A nanobody against cytochrome c oxidase assembly factor 6 homolog

The target was cytochrome c oxidase assembly factor 6 homolog from Neoptera.

Target sequence: MAVPDKERRQKCWDARDAYWKCLDDGSGERDQREDACKQLKQLLSDSCPPVWVKHFDRRYDYLKYKEKIEKHGYEQPHGVNSQM

Starting nanobody, numbered sequentially along its chain: QVQLQESGGGLVQAGGSLRLSCVASGRTGGIRLAVWFRQAPGKERKFVAAILGDRILYAESVKGRFTISRDNAKNTVHLQMNSLKPEDTAVYYCHSRVEGDYDMYWGKGTQVTVSS

In silico complex, binder last:
Amino acid sequence: MAVPDKERRQKCWDARDAYWKCLDDGSGERDQREDACKQLKQLLSDSCPPVWVKHFDRRYDYLKYKEKIEKHGYEQPHGVNSQM
Amino acid sequence: QVQLQESGGGLVQAGGSLRLSCVASGRTGGIRLAVWFRQAPGKERKFVAAILGDRILYAESVKGRFTISRDNAKNTVHLQMNSLKPEDTAVYYCHSRVEGDYDMYWGKGTQVTVSS
């Protein structure tokens, strides 16, 4: 997949951050929050390469898992940035 | 550093109109992305409308009644709110990214109250 030029990357990152904020502001299951944020999810899909959208969804879920571990104790998976 | 200031809120009767503004200051770049959210008392903050480039999006609950726009200088984003309902009562927040900055910023919010 070709890397978008600077302007397109900026729009993609902007759409991601708006969508992630909408997801953060909601509660309930991920599917319910996605439905509540569907307009911003469409903006993300329109602004980013499909492969990046998949990576952003996985990254968002990982960051939420990491936050949960930091709030409720240590269960961080070994092997992620193990060299740090 | 960037500051966002919302204005234009107030008390209005149902069926009335208000025009909100979100003004970016501090840096010379224009607003690249603006998202309006609103938060009613005791409720979660919810998406209202967004503008990014030539893309404009609305929540279903406001489509047809609200219009988002950006001025030619890109330092001000407006939310024209028509046919207001009591359900639109909330604090309205502007969440924006400006050119030349990686951070997104929140305004402090402006209160909109729609009486029946």

All structures and effects on binding reported here were computed, not measured.

The first candidate changed L to I at position 33, in CDR1. Its predicted binding was stronger than the starting design's, and it became the incumbent. Both side chains lay against target D14, but binder R45 gained a salt bridge to target D25, while binder R32 and F47 added contacts with target D14 and Q39, respectively. The branched isoleucine may have subtly reseated the nanobody.

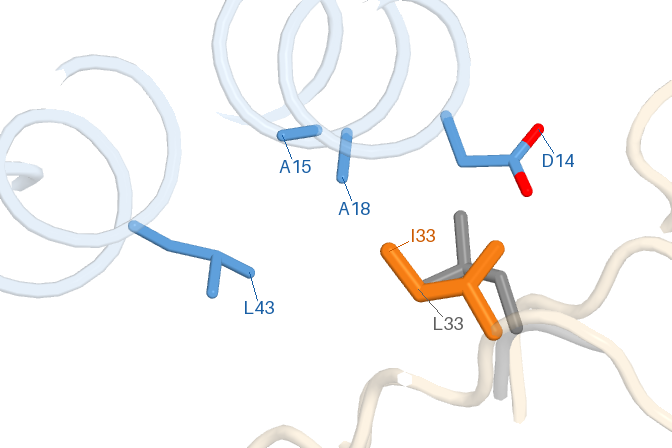
L to I at position 33 near target D14 and A15, with the old side chain gray, the new one orange and target residues blue. The close-ups each come from a single predicted structure, whose polar contacts are dashed; the text counts only contacts that most of the models share.

Per the model, R to F at position 97, in CDR3, probably lowered affinity sharply. The arginine had formed salt bridges with target D14 and D17, which an uncharged ring cannot do. No reliable complex was predicted.

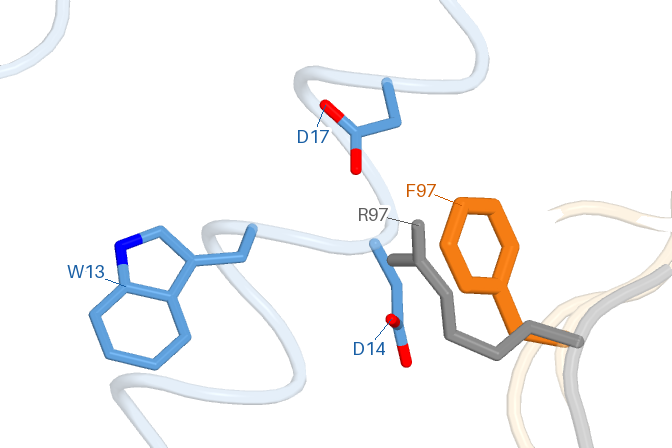
R to F at position 97, laid onto the earlier pose beside target D14 and D17.

Changing R to H at position 32, in CDR1, greatly reduced predicted affinity. Histidine still met target Q10 but lost the salt bridge to target D14, probably being too short and too weakly charged.

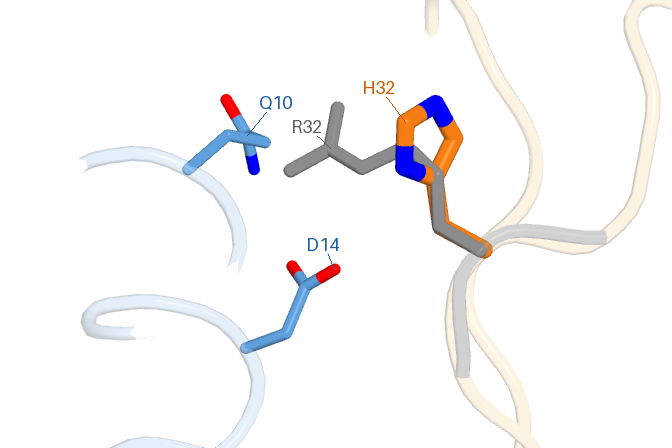
R to H at position 32, with target Q10 and D14.

Following L to I at position 52 and L to M at position 57, both in CDR2, the nanobody was expected to bind far more weakly. Isoleucine kept target D14, A15 and L43 but lost K11, while methionine added target Q42 to Q39 and L43. Shape at 52 may have mattered, though the mutations were not separated.

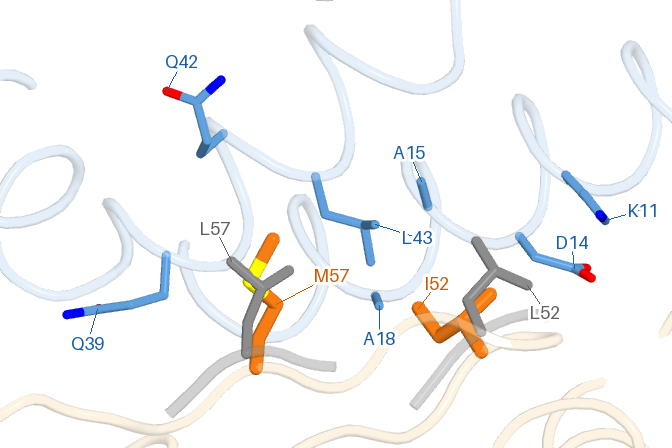
L to I at position 52 and L to M at position 57, near target K11, Q42 and L43.

With D to S at position 54 and L to K at position 57, computed binding strength exceeded the incumbent's, and both CDR2 mutations were carried forward. Neither residue at 54 steadily touched the target. Lysine lay along target Q39, Q42 and L43 and formed a salt bridge with D46, while binder R55 traded its own bridge to that aspartate for a backbone hydrogen bond. Both mutations made the loop more positive, which plausibly suited the nearby acid.

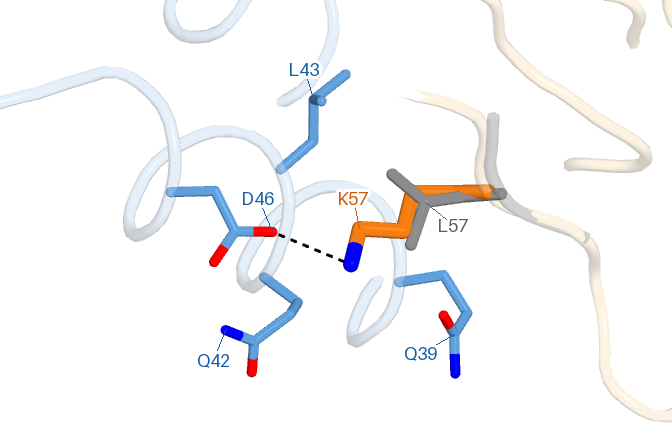
L to K at position 57, with target Q39, Q42, L43 and D46.

In the model, L to P at position 52 probably cut affinity severely. Of the leucine's target partners, K11, A15 and L43, proline kept only L43. Binder R55 also lost its hold on target L43 and D46, suggesting that the rigid ring disturbed the loop. A new hydrogen bond from binder K57 to target Q42 did not compensate.

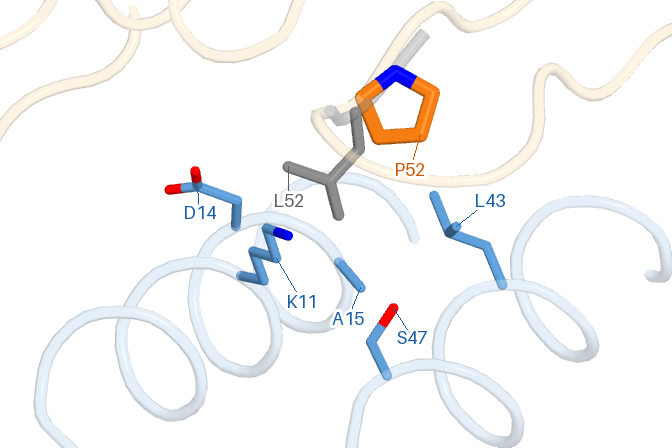
L to P at position 52, near target K11, A15 and L43.

The combination of L to G at position 52 and M to L at position 104, in CDR3, lowered predicted affinity steeply. Residue 104 still rested against target D17, whereas glycine made no lasting contact. The space vacated at 52 was the likelier cause.

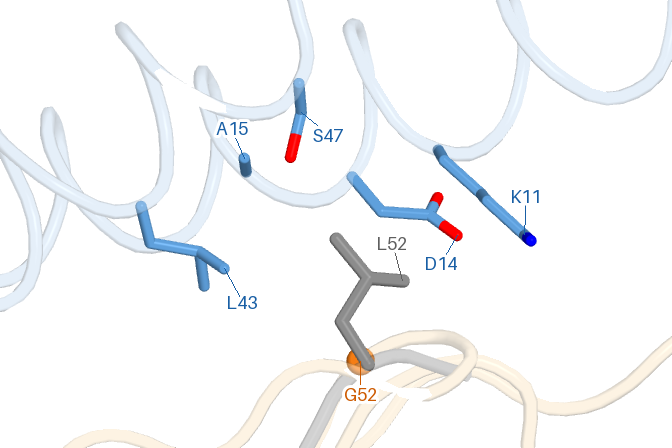
L to G at position 52, near target K11, A15 and L43.

After R to K at position 55, in CDR2, the nanobody was predicted to bind about as strongly as before, and the incumbent stayed. Lysine retained the contacts with target L43 and D46 without the backbone hydrogen bond, so a long, positive side chain apparently sufficed.

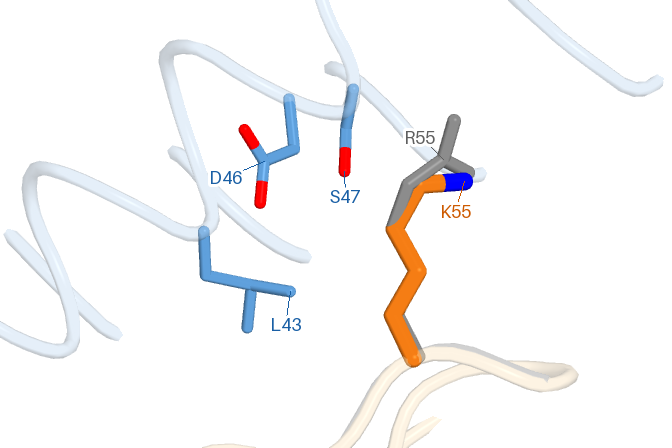
R to K at position 55, with target L43 and D46.

For L to K at position 52 with R to H at position 97, modelled binding was far below the incumbent's. No dependable pose emerged. Lysine put a charge where leucine had met target K11, A15 and L43, and histidine was a poor partner for target D14 and D17; either could have been responsible.

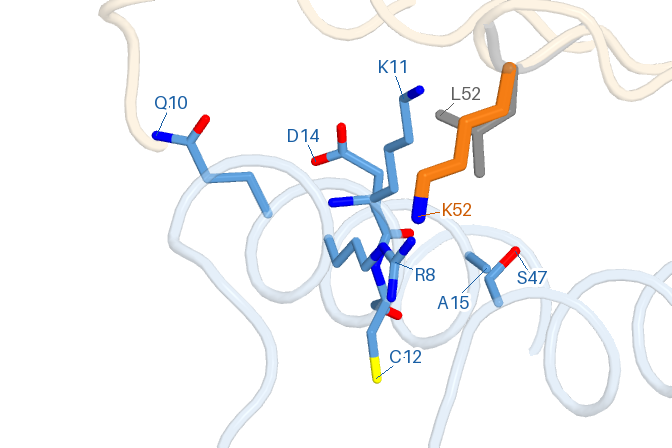
L to K at position 52, laid onto the earlier pose near target K11 and A15.

According to the model, A to L at position 59, in CDR2, with M to F at position 104 probably boosted affinity, and this candidate became the incumbent. Methionine had met only target D17, whereas phenylalanine covered D17, A18 and K21. Binder V35 also reached target L40, although binder W106 left target K21 and binder E44 left target G26. Since the new leucine merely grazed target Q39, the ring's broad nonpolar face was the more plausible contributor.

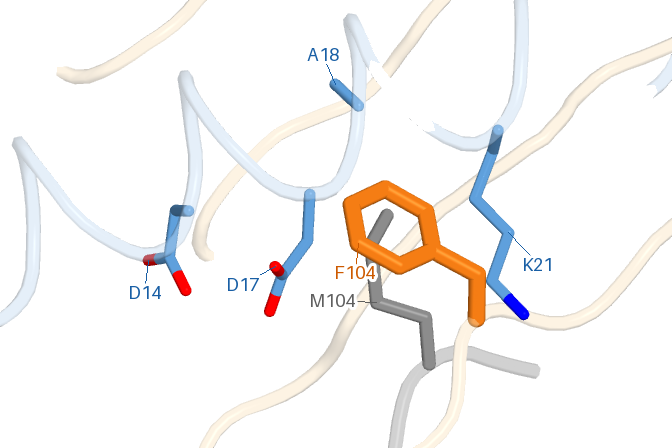
M to F at position 104, with target D17, A18 and K21.

Introducing L to G at position 52 and R to F at position 55 greatly reduced predicted affinity. The model found no convincing complex, perhaps because CDR2 had lost both its leucine against target A15 and L43 and its positive charge beside target D46.

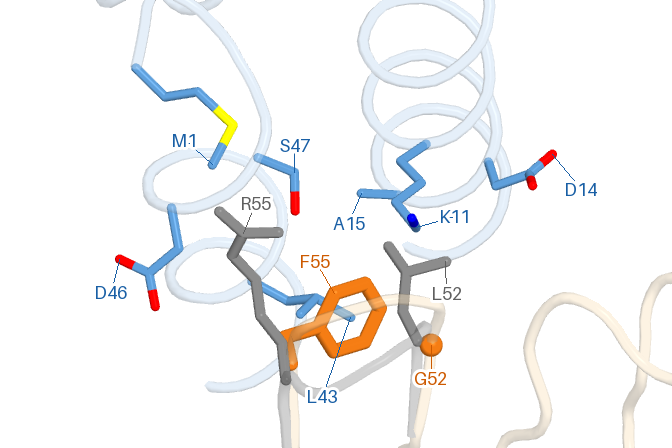
L to G at position 52 and R to F at position 55, laid onto the earlier pose near target A15, L43 and D46.

Following I to S at position 33 and F to Y at position 104, expected binding was much weaker. Serine still touched target D14, though with less nonpolar surface to offer. Tyrosine hydrogen-bonded to the backbone of target A18 but lost K21, and binder L52 shifted from target K11 to D14. Either added hydroxyl might have been unfavorable.

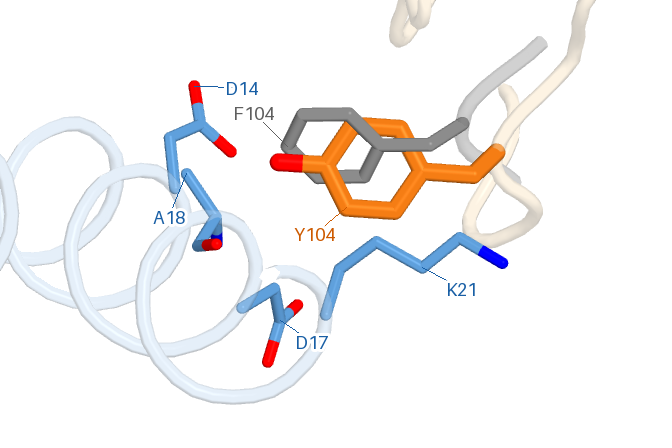
F to Y at position 104, with target D17, A18 and K21.

The candidate with G to E at position 53, in CDR2, and L to Y at position 59 showed lower predicted binding than the incumbent. Glutamate leaned on target K11 but approached the like-charged target E7, a possible repulsion. Tyrosine only brushed target A36 and Q39, and binder V35 and L52 lost target L40 and A15, respectively.

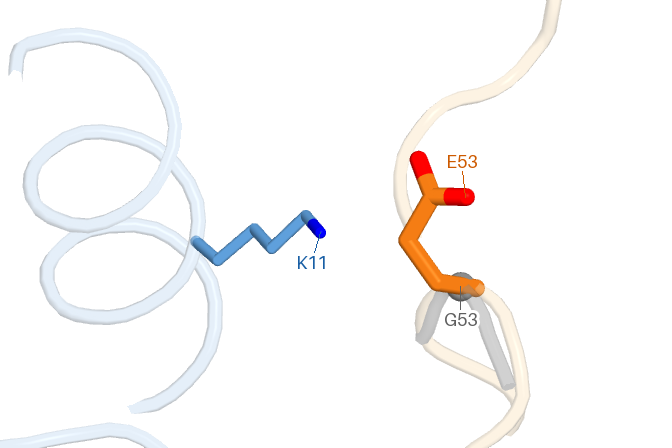
G to E at position 53, beside target K11.

Per the model, L to Y at position 59 with F to Y at position 104 probably lowered affinity. Residue 59 remained peripheral, while Y104 hydrogen-bonded to the backbone of target D14 and gave up A18 and K21. Binder R45 also came near the like-charged target K21. The new bond apparently did not repay these changes.

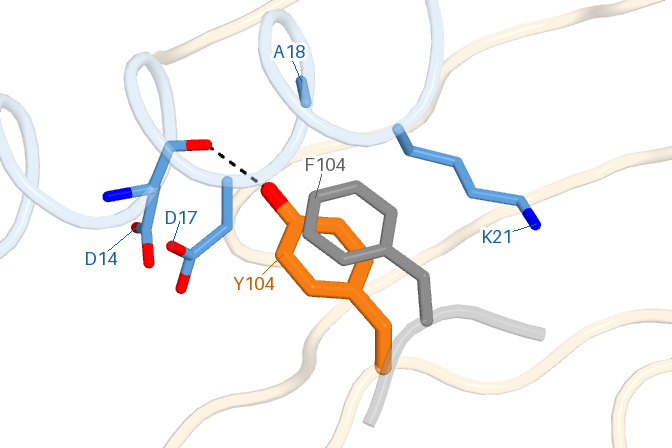
F to Y at position 104, with target D14, D17, A18 and K21.

Making Y to F at position 58, in CDR2, and L to M at position 59 left predicted affinity essentially unchanged, and neither was kept. Old and new residues alike only skimmed target Q39, consistent with a tolerant rim.

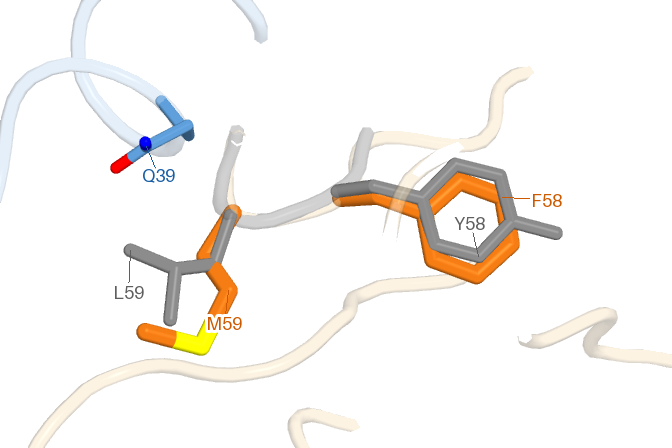
Y to F at position 58 and L to M at position 59, beside target Q39.

With K to Q at position 57 and E to Y at position 99, in CDR3, the nanobody was expected to bind about as well as the incumbent, which remained. Glutamine kept target Q39, Q42 and L43 without the bridge to D46, and residue 99 lost a faint contact with target Q10. That bridge seemed dispensable, unless the second mutation offset its loss.

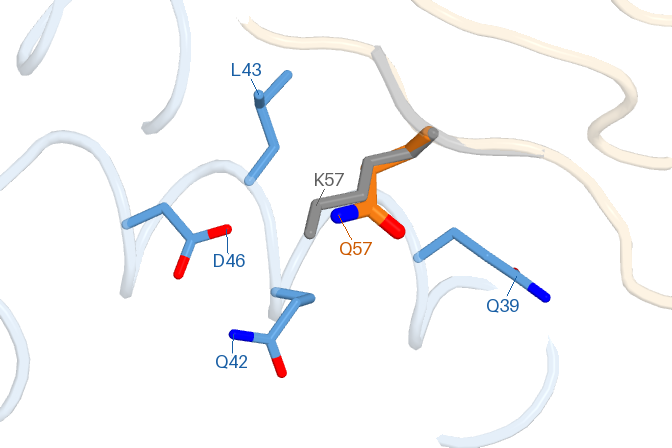
K to Q at position 57, with target Q39, Q42, L43 and D46.

For I to L at position 33 with F to Y at position 104, computed binding fell below the incumbent's. Leucine still met target D14, but the bridge from binder R45 to target D25, which had arrived with isoleucine, disappeared. Tyrosine hydrogen-bonded to the backbone at target D14 and A18 yet again lost K21. Both mutations may have contributed.

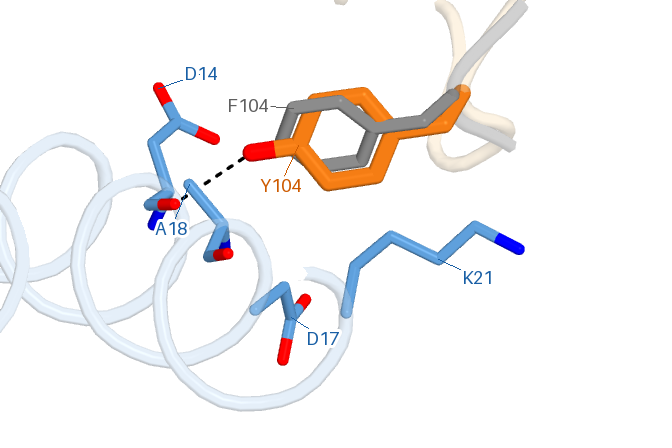
F to Y at position 104, with target D14, A18 and K21.

In the model, G to A at position 53 with R to Y at position 97 probably reduced affinity drastically. No trustworthy pose was obtained. Glycine had scarcely reached target K11, so removing the charge facing target D14 and D17 was the likelier explanation, as with phenylalanine at 97.

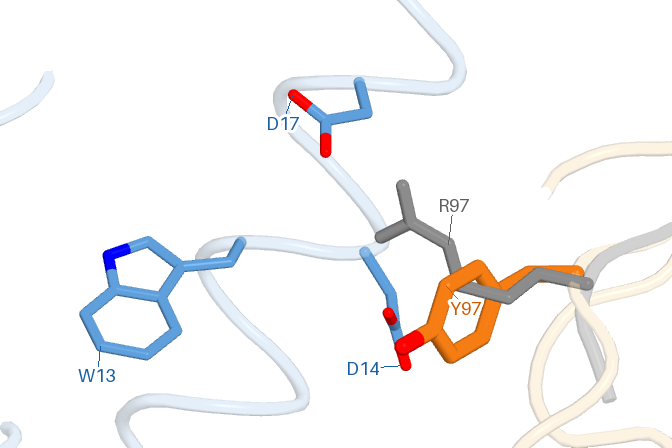
R to Y at position 97, laid onto the earlier pose beside target D14 and D17.

Pairing L to W at position 52 with R to G at position 55 lowered predicted affinity sharply. Tryptophan hydrogen-bonded to the backbone of target K11 and reached S47 but lost A15, while glycine abandoned target L43 and D46. Excess bulk, the missing arginine or both could explain the result.

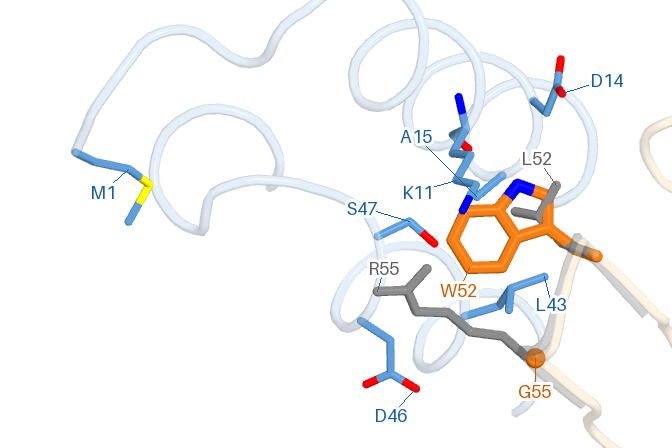
L to W at position 52 and R to G at position 55, near target K11, A15, L43 and D46.

The best design was the tenth candidate, carrying I33, S54, K57, L59 and F104. Its modelled interface was confident, and its predicted binding far exceeded that of the start.

Final sequence: QVQLQESGGGLVQAGGSLRLSCVASGRTGGIRIAVWFRQAPGKERKFVAAILGSRIKYLESVKGRFTISRDNAKNTVHLQMNSLKPEDTAVYYCHSRVEGDYDFYWGKGTQVTVSS

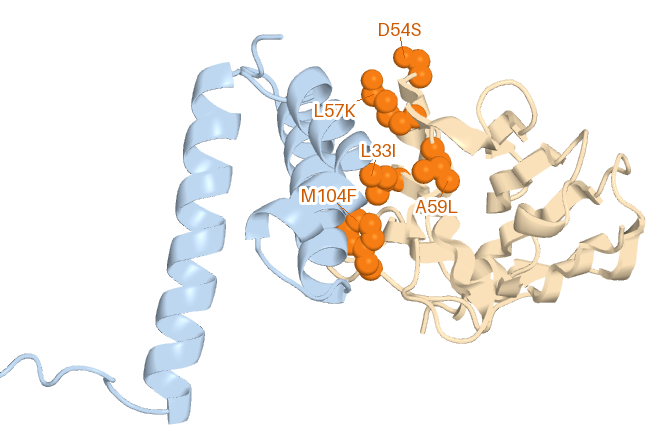
The final complex, with the target pale blue, the binder pale orange and the mutated side chains as orange spheres.

Against this target, the predictions favor arginines at binder positions 32 and 97, facing the acidic patch of target D14 and D17, and a long, positive side chain at 55 beside target D46. They favor leucine at 52, against target K11, A15 and L43: every candidate replacing it fared far worse, although only proline was tested alone. Isoleucine is preferred to leucine at 33, and phenylalanine appears to suit 104, spanning target D17, A18 and K21. Position 57 accepted lysine or glutamine along target Q39, Q42 and L43, and positions 58 and 59 tolerated conservative changes.

The predictions argue against removing the charge at 32 or 97 and against shrinking or enlarging residue 52. Less certainly, because these always came with other mutations, they disfavor an acid at 53 and tyrosine at 59 or 104. Added hydrogen bonds did not rescue candidates that had lost close nonpolar contacts.